The target is a DUF2283 domain-containing protein from Streptomyces. The site in question is a set of strands, where nonpolar side chains lie among charged ones, together with the loops beside them. The binder was an 83-residue minibinder that met this surface with two helices.

Target sequence: MTSRVDCHIRYDPEVDVALLSFVKSSSSSGGPALEFDDETGLAGLVRLDTKGEFDHLELLGAKRAVPQFMPKLRTPPSGVRDYCRGVVEVWMTASEEQGTVRFDLVDTTTGGGEYEVSVRAESSSSTVATLMYEEDSGALRSLTLFPSGNLLRNFIGITSD

Starting binder: PSKYERFMIGYSPVKLARMEELLERAKRGELTLEEIEEVIDQLHEIIPRVREYPMLAEDVKKFEEILAEAERAYEEKKRREGL

Modelled complex:
């Protein structure tokens, strides 16, 4: 199943960090942080909620990682807030058979190589997320999640606009 | 140290300087109640992130002091405005 969904982005220009979320969550962001650091270009963390489900992705070097989102950001109306916000539609492919949800952040295919980063839960060594990025540019192409059945149903039931 | 740990070591002083600046503006009466609430909300986001890194424990104390002062500034402004 493939559909368009909203990617909510918060961008902090002082430190070049973006927070990406794909489902509006009412839960607190009090769960574990799973850091990743790929020496070839991609670094950040996956934050889980208190139930162990994906909450958001944090990307270091966001101008390089998600350059296509930068023009879509809105400057906040107040000088007190030091982050920008945006909403960008992305393609989501859900597979009930595989228990996966993939978000494709770019539309274009490059001739360059791709590189995979797997983010694992410390307690179980289970893969929580897989990131595919362009080896040469360091841009993030896709994020794959392995949600529970409840979260998977939320993704299937959610469409942008 | 990991790349994320190096990032956090640089992140913390940047946010401290920003929050100290905003607190001083609040104490001078230059911020609205809504803007002071935004400062408090930002501190509630920052503190848990920094607290996860033990090498930044002194910075956490500084953020907590700023938060307490921002809360006092909020209550003082609220009182002056009859709310």
């Amino acid at each position: 199943m493939t559909s368009r969904v909203d990617c909510h982005i918060r961008y902090d220009p002082e430190v070049d960090v973006a927070l990406l979320s794909f489902v509006k969550s009412s839960s607190s962001s009090g769960g574990p942080a799973l850091e990743f650091d790929d020496e070839t270009g991609l670094a950040g963390l996956v934050r889980l909620d208190t139930k162990g489900e994906f909450d958001h992705l944090e990307l270091l070097g966001a101008k390089r990682a998600v350059p296509q989102f930068m023009p879509k950001l809105r400057t906040p109306p107040s000088g007190v807030r030091d982050y920008c916000r945006g909403v960008v539609e992305v393609w989501m492919t859900a597979s009930e058979e595989q228990g996966t949800v993939r978000f494709d952040l770019v539309d274009t295919t490059t001739g360059g190589g791709e590189y995979e980063v797997s983010v694992r839960a410390e307690s179980s060594s289970s893969t929580v997320a897989t990131l595919m990025y362009e080896e040469d540019s360091g841009a993030l192409r896709s994020l794959t999640l392995f949600p529970s059945g409840n979260l998977l149903r939320n993704f299937i039931g959610i469409t942008s606009d | 140290p990991s790349k994320y740990e190096r990032f956090m070591i640089g992140y913390s002083p940047v946010k401290l300087a920003r929050m100290e600046e905003l607190l001083e503006r609040a104490k001078r009466g230059e911020l609205t109640l809504e803007e002071i609430e935004e400062v408090i909300d930002q501190l509630h986001e920052i503190i848990p992130r920094v607290r996860e890194y033990p090498m930044l424990a002194e910075d956490v104390k500084k953020f907590e002091e700023i938060l307490a002062e921002a809360e006092r500034a909020y209550e003082e402004k609220k009182r002056r405005e009859g709310l």

Nothing here was tested in an assay: every structure and every effect on binding is a model's prediction. Each trial altered the baseline, meaning the best design up to that point.

Trial 1 changed Q to M at position 42, in the binder's second helix. The predicted verdict was greatly reduced binding. Q42 had hydrogen-bonded to the backbone of the target's V80, and the variant could not be placed reliably on the target. Methionine has no amide to make that bond, which may have mattered in this design.

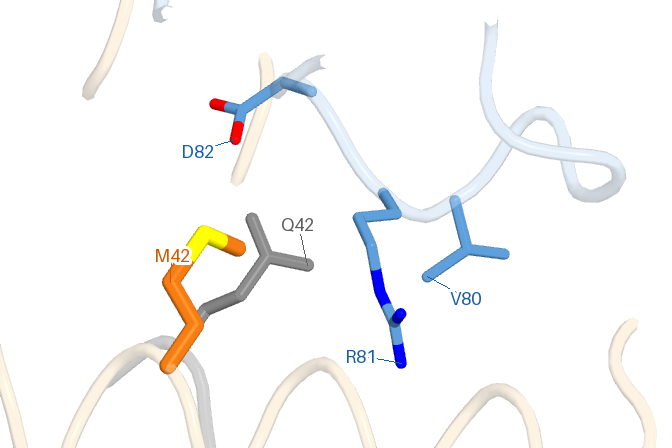
Q to M at position 42, overlaid on the earlier pose near target V80, R81 and D82, with the old side chain gray, the new one orange and the target's residues blue. Here and below, any dashes link polar atoms that lie close in one sampled model; the text counts only contacts that most of the models share.

Trial 2 combined Y to R at position 4, E to N at position 35 and Q to D at position 42. There was reason to expect much weaker binding, and no dependable pose emerged. The binder's Y4 had rested against target E35, G44, L45 and L60 and hydrogen-bonded to E58, while its own E35 and Q42 had met target V80. Arginine is a poor substitute for a ring on nonpolar surface, but any of the substitutions could have contributed.

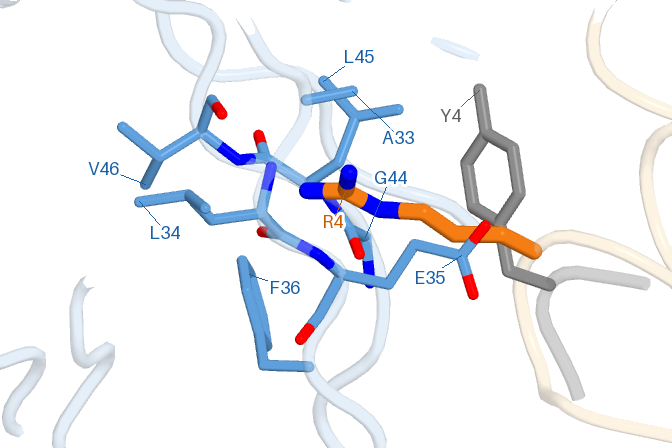
Y to R at position 4, overlaid on the earlier pose near target E35, G44 and L45.

Trial 3 made Y to L at position 11, L to I at position 22 and E to F at position 45, giving what was likely a poorer binder than the baseline. L11 and I22 kept their predecessors' contacts with target V15 and V80. F45 lay against target R10 and L19 but gave up the salt bridge to R10. That lost charge pairing is a plausible cost, one that new links from binder D41 to target Y83 and R85 apparently did not repay.

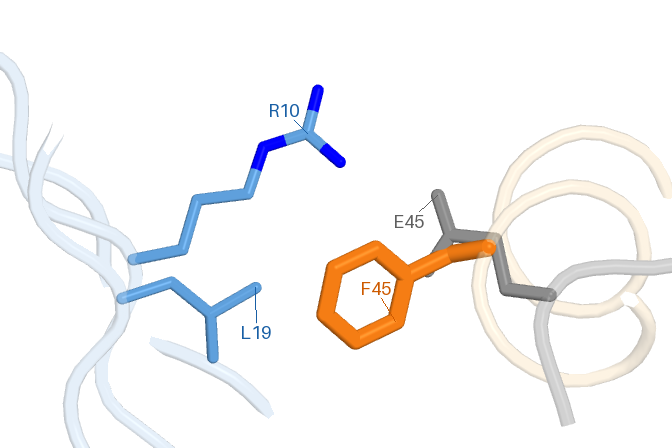
E to F at position 45, with target R10 and L19.

Trial 4 introduced K to R at position 3 and E to R at position 20, producing a predicted gain in binding. R3, early in the first helix, kept lysine's contacts with target D37 and A43 and added a salt bridge to D37. Arginine's broad guanidinium group pairs well with a carboxylate, so this is the likelier explanation, although R20, which had no steady target contact, was not tested separately. Both substitutions entered the baseline.

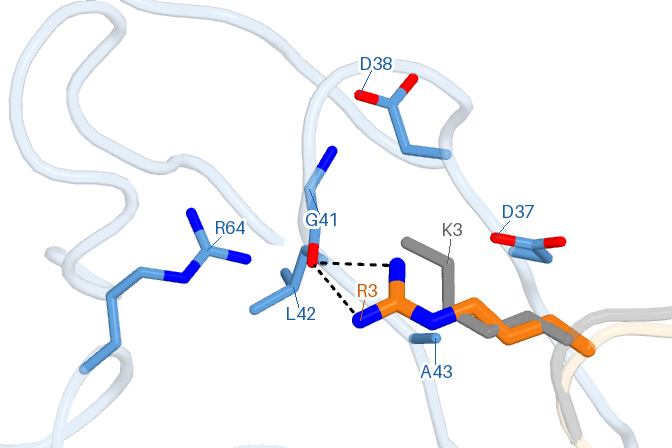
K to R at position 3, with target D37, G41 and A43.

Trial 5 tried R to E at position 3, E to Y at position 35 and E to Q at position 45. The variant was predicted to bind far worse, and its placement was uncertain. Glutamate at position 3 would face the like charge of target D37, and neutral Q45 could not form a salt bridge with target R10. The bulkier Y35 might also have disturbed the contact with target V80.

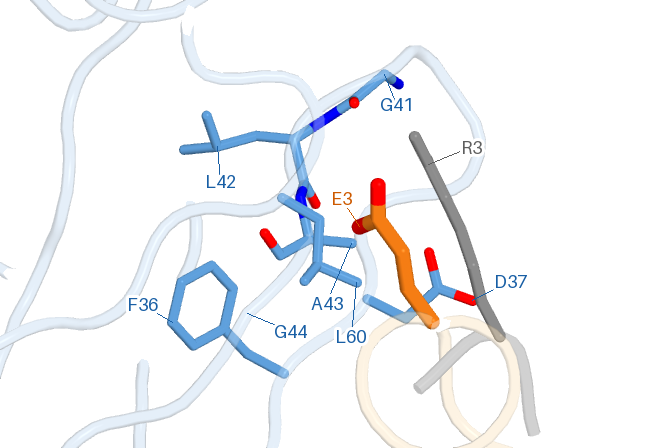
R to E at position 3, overlaid on the earlier pose near target D37 and A43.

Trial 6 paired R to Q at position 18 with E to N at position 45. The modelled complex showed severely impaired binding and had no trustworthy arrangement. R18 had hydrogen-bonded to the backbone of target G79 and formed a salt bridge with D82, while E45 had paired with target R10. Both replacements are shorter and uncharged, so lost reach and lost attraction are reasonable suspects.

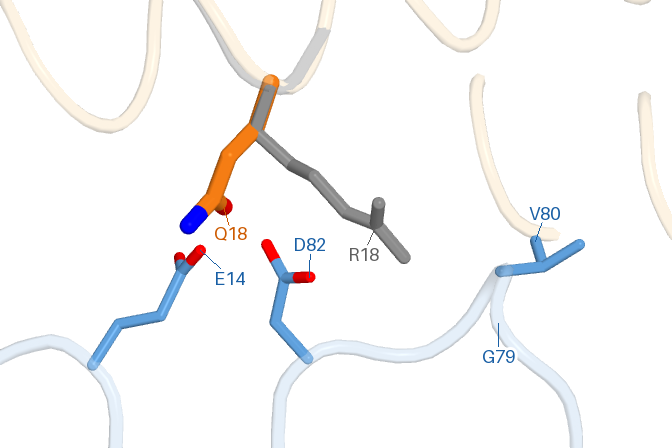
R to Q at position 18, overlaid on the earlier pose near target E14, G79, V80 and D82.

Trial 7 changed F to M at position 7 and K to L at position 15. The computed verdict was sharply reduced binding, again without a reliable pose. F7 had covered the target's nonpolar V15, V17 and L60, and binder K15 had formed salt bridges with target D12, E14 and D82. Methionine lacks the ring's flat face and leucine offers those acids no partner, so either could have hurt.

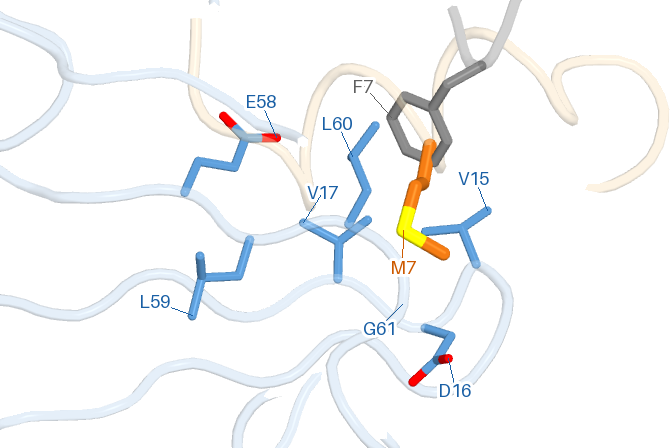
F to M at position 7, overlaid on the earlier pose near target V15, V17 and L60.

Trial 8 was G to Y at position 10, and there was reason to expect stronger binding. Glycine had made no steady target contact, whereas tyrosine reached target V15 and hydrogen-bonded to the backbone of E14. Binder Q42 also gained contact with target D82. The ring probably filled unused space, and replacing a flexible glycine may have steadied the first helix. Y10 was carried forward.

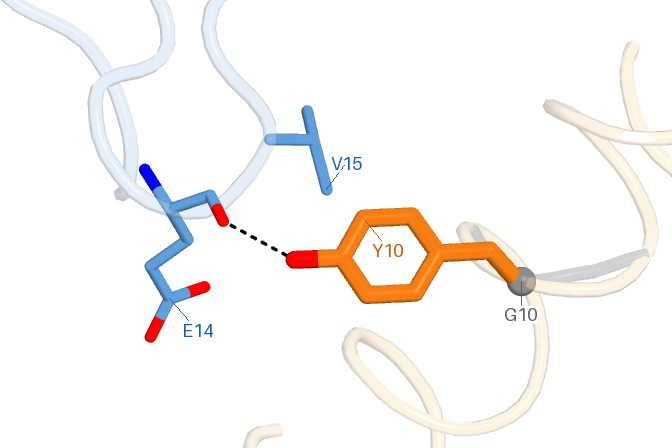
G to Y at position 10, with target E14 and V15.

Trial 9 repeated Q to M at position 42 on the updated baseline, yielding what was likely a much poorer binder. Here Q42 had hydrogen-bonded to the backbone of target V80 and D82 and lain against R81 and D82. With methionine, the model again could not settle on a pose, suggesting that this design also relied on the amide.

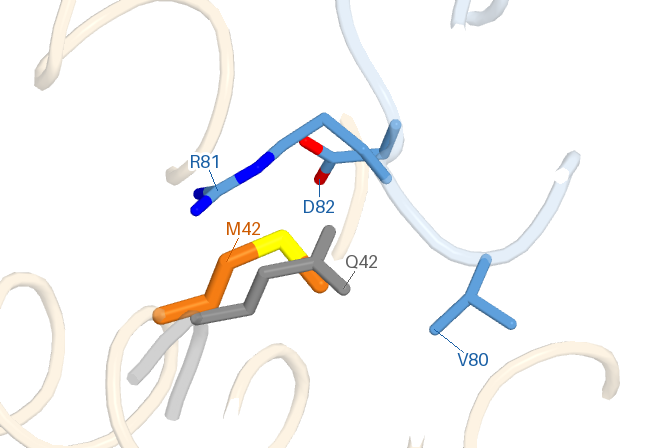
Q to M at position 42, overlaid on the earlier pose near target V80, R81 and D82.

Trial 10 combined P to M at position 1, P to Q at position 13 and Q to M at position 42. Together they produced a predicted gain in binding. M42 traded the backbone hydrogen bonds for packing against target V80 and R81, while binder R18 gained a salt bridge to target E14 and binder E38 a hydrogen bond to target S78.

Since M42 alone had fared badly on the same baseline, the difference lay with one or both proline replacements, though neither position made steady target contact. Proline disrupts helical hydrogen bonding, so removing P13 may have let the first helix adjust in a way that accommodated M42. All three substitutions joined the baseline.

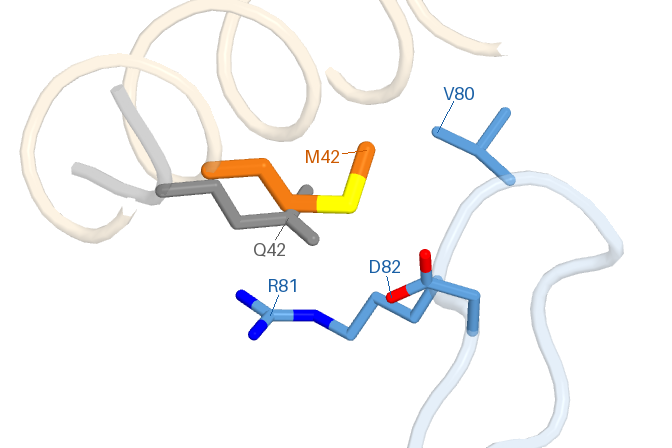
Q to M at position 42, with target V80, R81 and D82.

Trial 11 made F to L at position 7, E to I at position 45 and E to F at position 52. This variant was predicted to bind far worse. L7 still reached target L60 but no longer V15 or V17. I45 lay against target R10 and Y83, and F52 against P32 and A33, at the expense of the salt bridges to R10 and R47. Binder R3 also lost its packing against target D37 and A43. The new nonpolar contacts seem to have been a poor exchange.

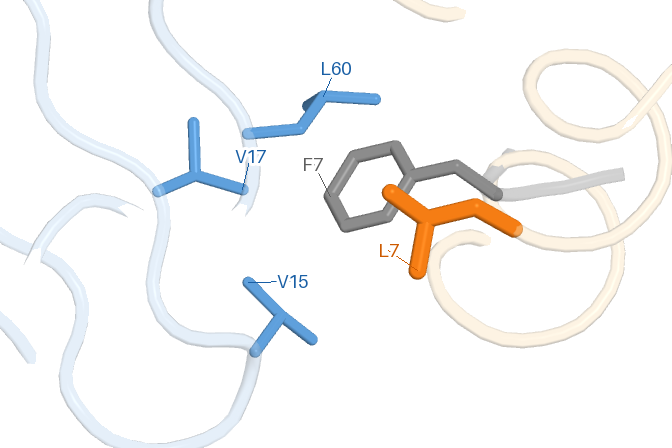
F to L at position 7, with target V15, V17 and L60.

Trial 12 brought Y to W at position 4, E to F at position 5 and E to P at position 52, after which the modelled complex showed heavily impaired binding. W4 kept most of tyrosine's packing but hydrogen-bonded to target E35 instead of E58, and binder S2 lost its own bond to that E35. F5 stayed clear of the target. P52 gave up the salt bridge to target R47 and may have distorted the second helix, so tryptophan cannot take the blame alone.

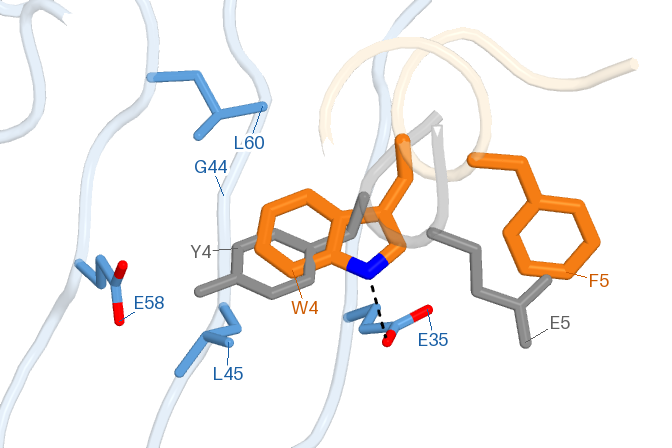
Y to W at position 4 and E to F at position 5, with target E35, G44, L45, E58 and L60.

Trial 13 was K to R at position 15. The predicted verdict was a large reduction in binding. Arginine kept the salt bridges to target D12, E14 and D82, and binder E38 even gained contact with target V80, so the contacts do not explain the result. Perhaps lysine's compact charged tip fits better among these acids.

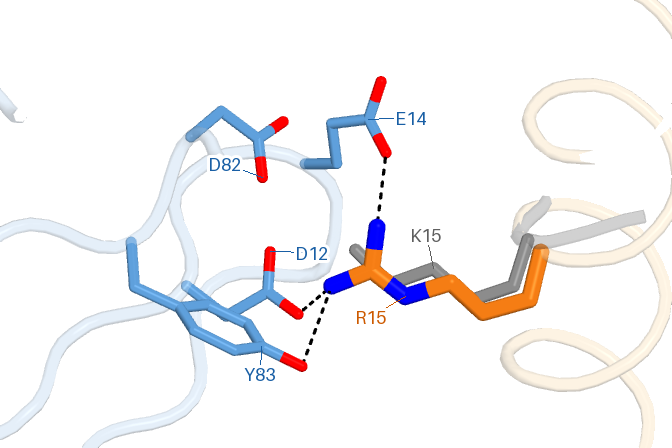
K to R at position 15, with target D12, E14, D82 and Y83.

Trial 14 joined R to A at position 3, Y to E at position 4 and E to Y at position 52. There was reason to expect far weaker binding. A3 only grazed target L42, losing arginine's hold on D37, A43 and the E39 backbone. E4 replaced the ring's broad packing with a negative charge close to target E35. Y52 gave up the salt bridge to target R47, and binder R49 now sat near that like charge. Lost contacts and repulsion probably added up.

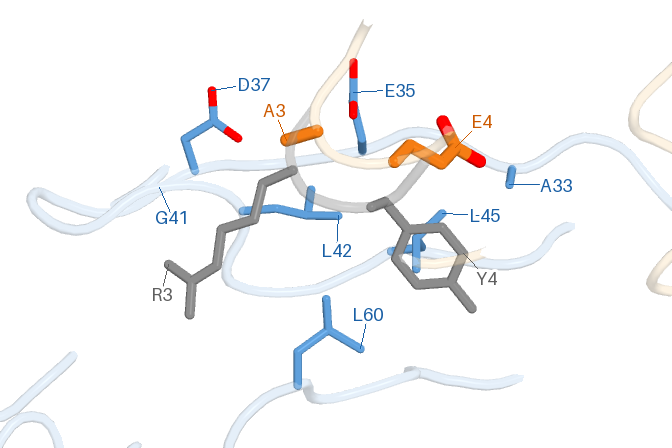
Y to E at position 4 and R to A at position 3, with target E35, D37, L42, L45 and L60.

Trial 15 changed S to K at position 2 and K to Q at position 15, likely making a much poorer binder than the baseline. K2 merely brushed target E35, where serine had made a hydrogen bond. Q15 lost the salt bridges to target D12, E14 and D82, keeping only a faint contact with D12. Charge probably matters here, though trial 13 suggested that it is not sufficient.

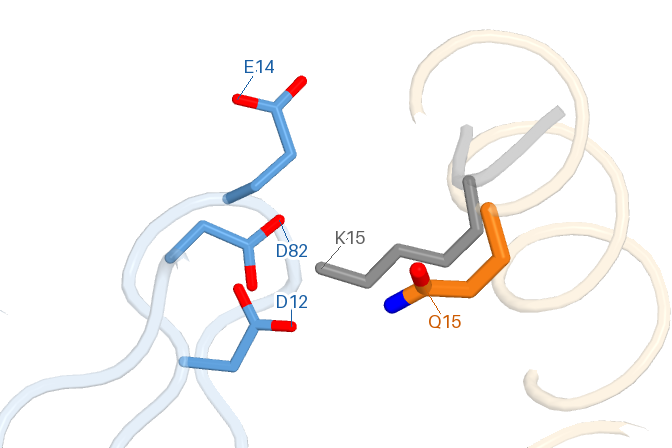
K to Q at position 15, with target D12, E14 and D82.

Trial 16 introduced V to H at position 14 and Y to R at position 53, producing a predicted loss in binding. H14 met target E14 and V15 as valine had, and R53 formed a salt bridge with target E35, which Y53 had hardly reached. However, binder S2 lost its bond to that E35, and binder R18 its salt bridge to target E14. The new side chains may have displaced existing partners.

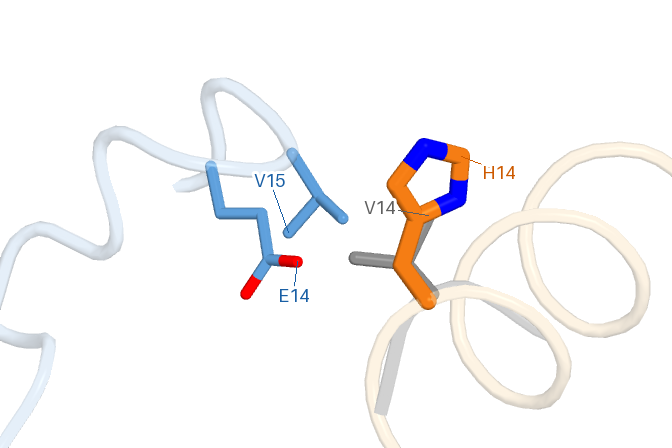
V to H at position 14, with target E14 and V15.

Trial 17 combined D to W at position 41, R to H at position 49 and Y to K at position 53. The variant was predicted to bind about as well as the baseline. W41 lay against target Y83, where aspartate had only skimmed R81, and K53 paired with target E35. Meanwhile, H49 lost the salt bridge to target E58, and binder S2 its hydrogen bond. Gains and losses may have cancelled, and the baseline stayed as it was.

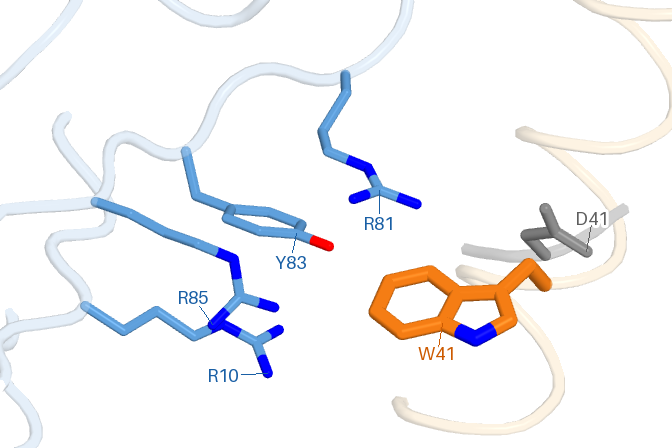
D to W at position 41, with target R10, R81, Y83 and R85.

The best design overall came from trial 10. It carried P to M at position 1, K to R at position 3, G to Y at position 10, P to Q at position 13, E to R at position 20 and Q to M at position 42. It was predicted to bind far better than the start, with a confidently modelled interface.

Final binder: MSRYERFMIYYSQVKLARMRELLERAKRGELTLEEIEEVIDMLHEIIPRVREYPMLAEDVKKFEEILAEAERAYEEKKRREGL

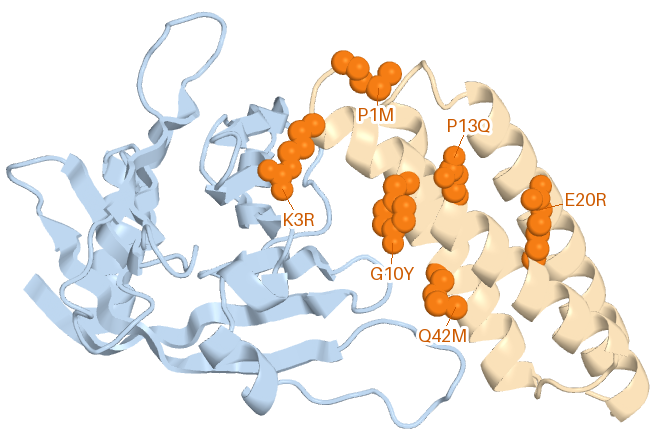
The whole final complex, with the target pale blue, the binder pale orange and the side chains that differ from the start as orange spheres.

For this target, the predictions favor a first helix that lays aromatic rings on nonpolar surface: Y4 against target G44, L45 and L60 with a hydrogen bond to E58, F7 against V15, V17 and L60, and Y10 and Y11 against V15. They favor positive side chains facing the target's acids, with arginine at position 3 for D37, lysine specifically at position 15 for D12, E14 and D82, and arginine at position 18 for E14 and the G79 and V80 backbone.

On the second helix, they favor glutamates at positions 45 and 52, opposite target R10 and R47. The pairing of binder R49 with target E58 looked more negotiable. Position 42, facing target V80, suited glutamine while P1 and P13 were present, and accepted methionine only with those prolines replaced.

The changes to avoid, on these predictions, are acids at positions 3 and 4, nonaromatic side chains at positions 4 and 7, and loss of charge at positions 15, 18, 45 and 52. Most of that evidence came from combined substitutions, so the overall pattern is firmer than the case for any one position.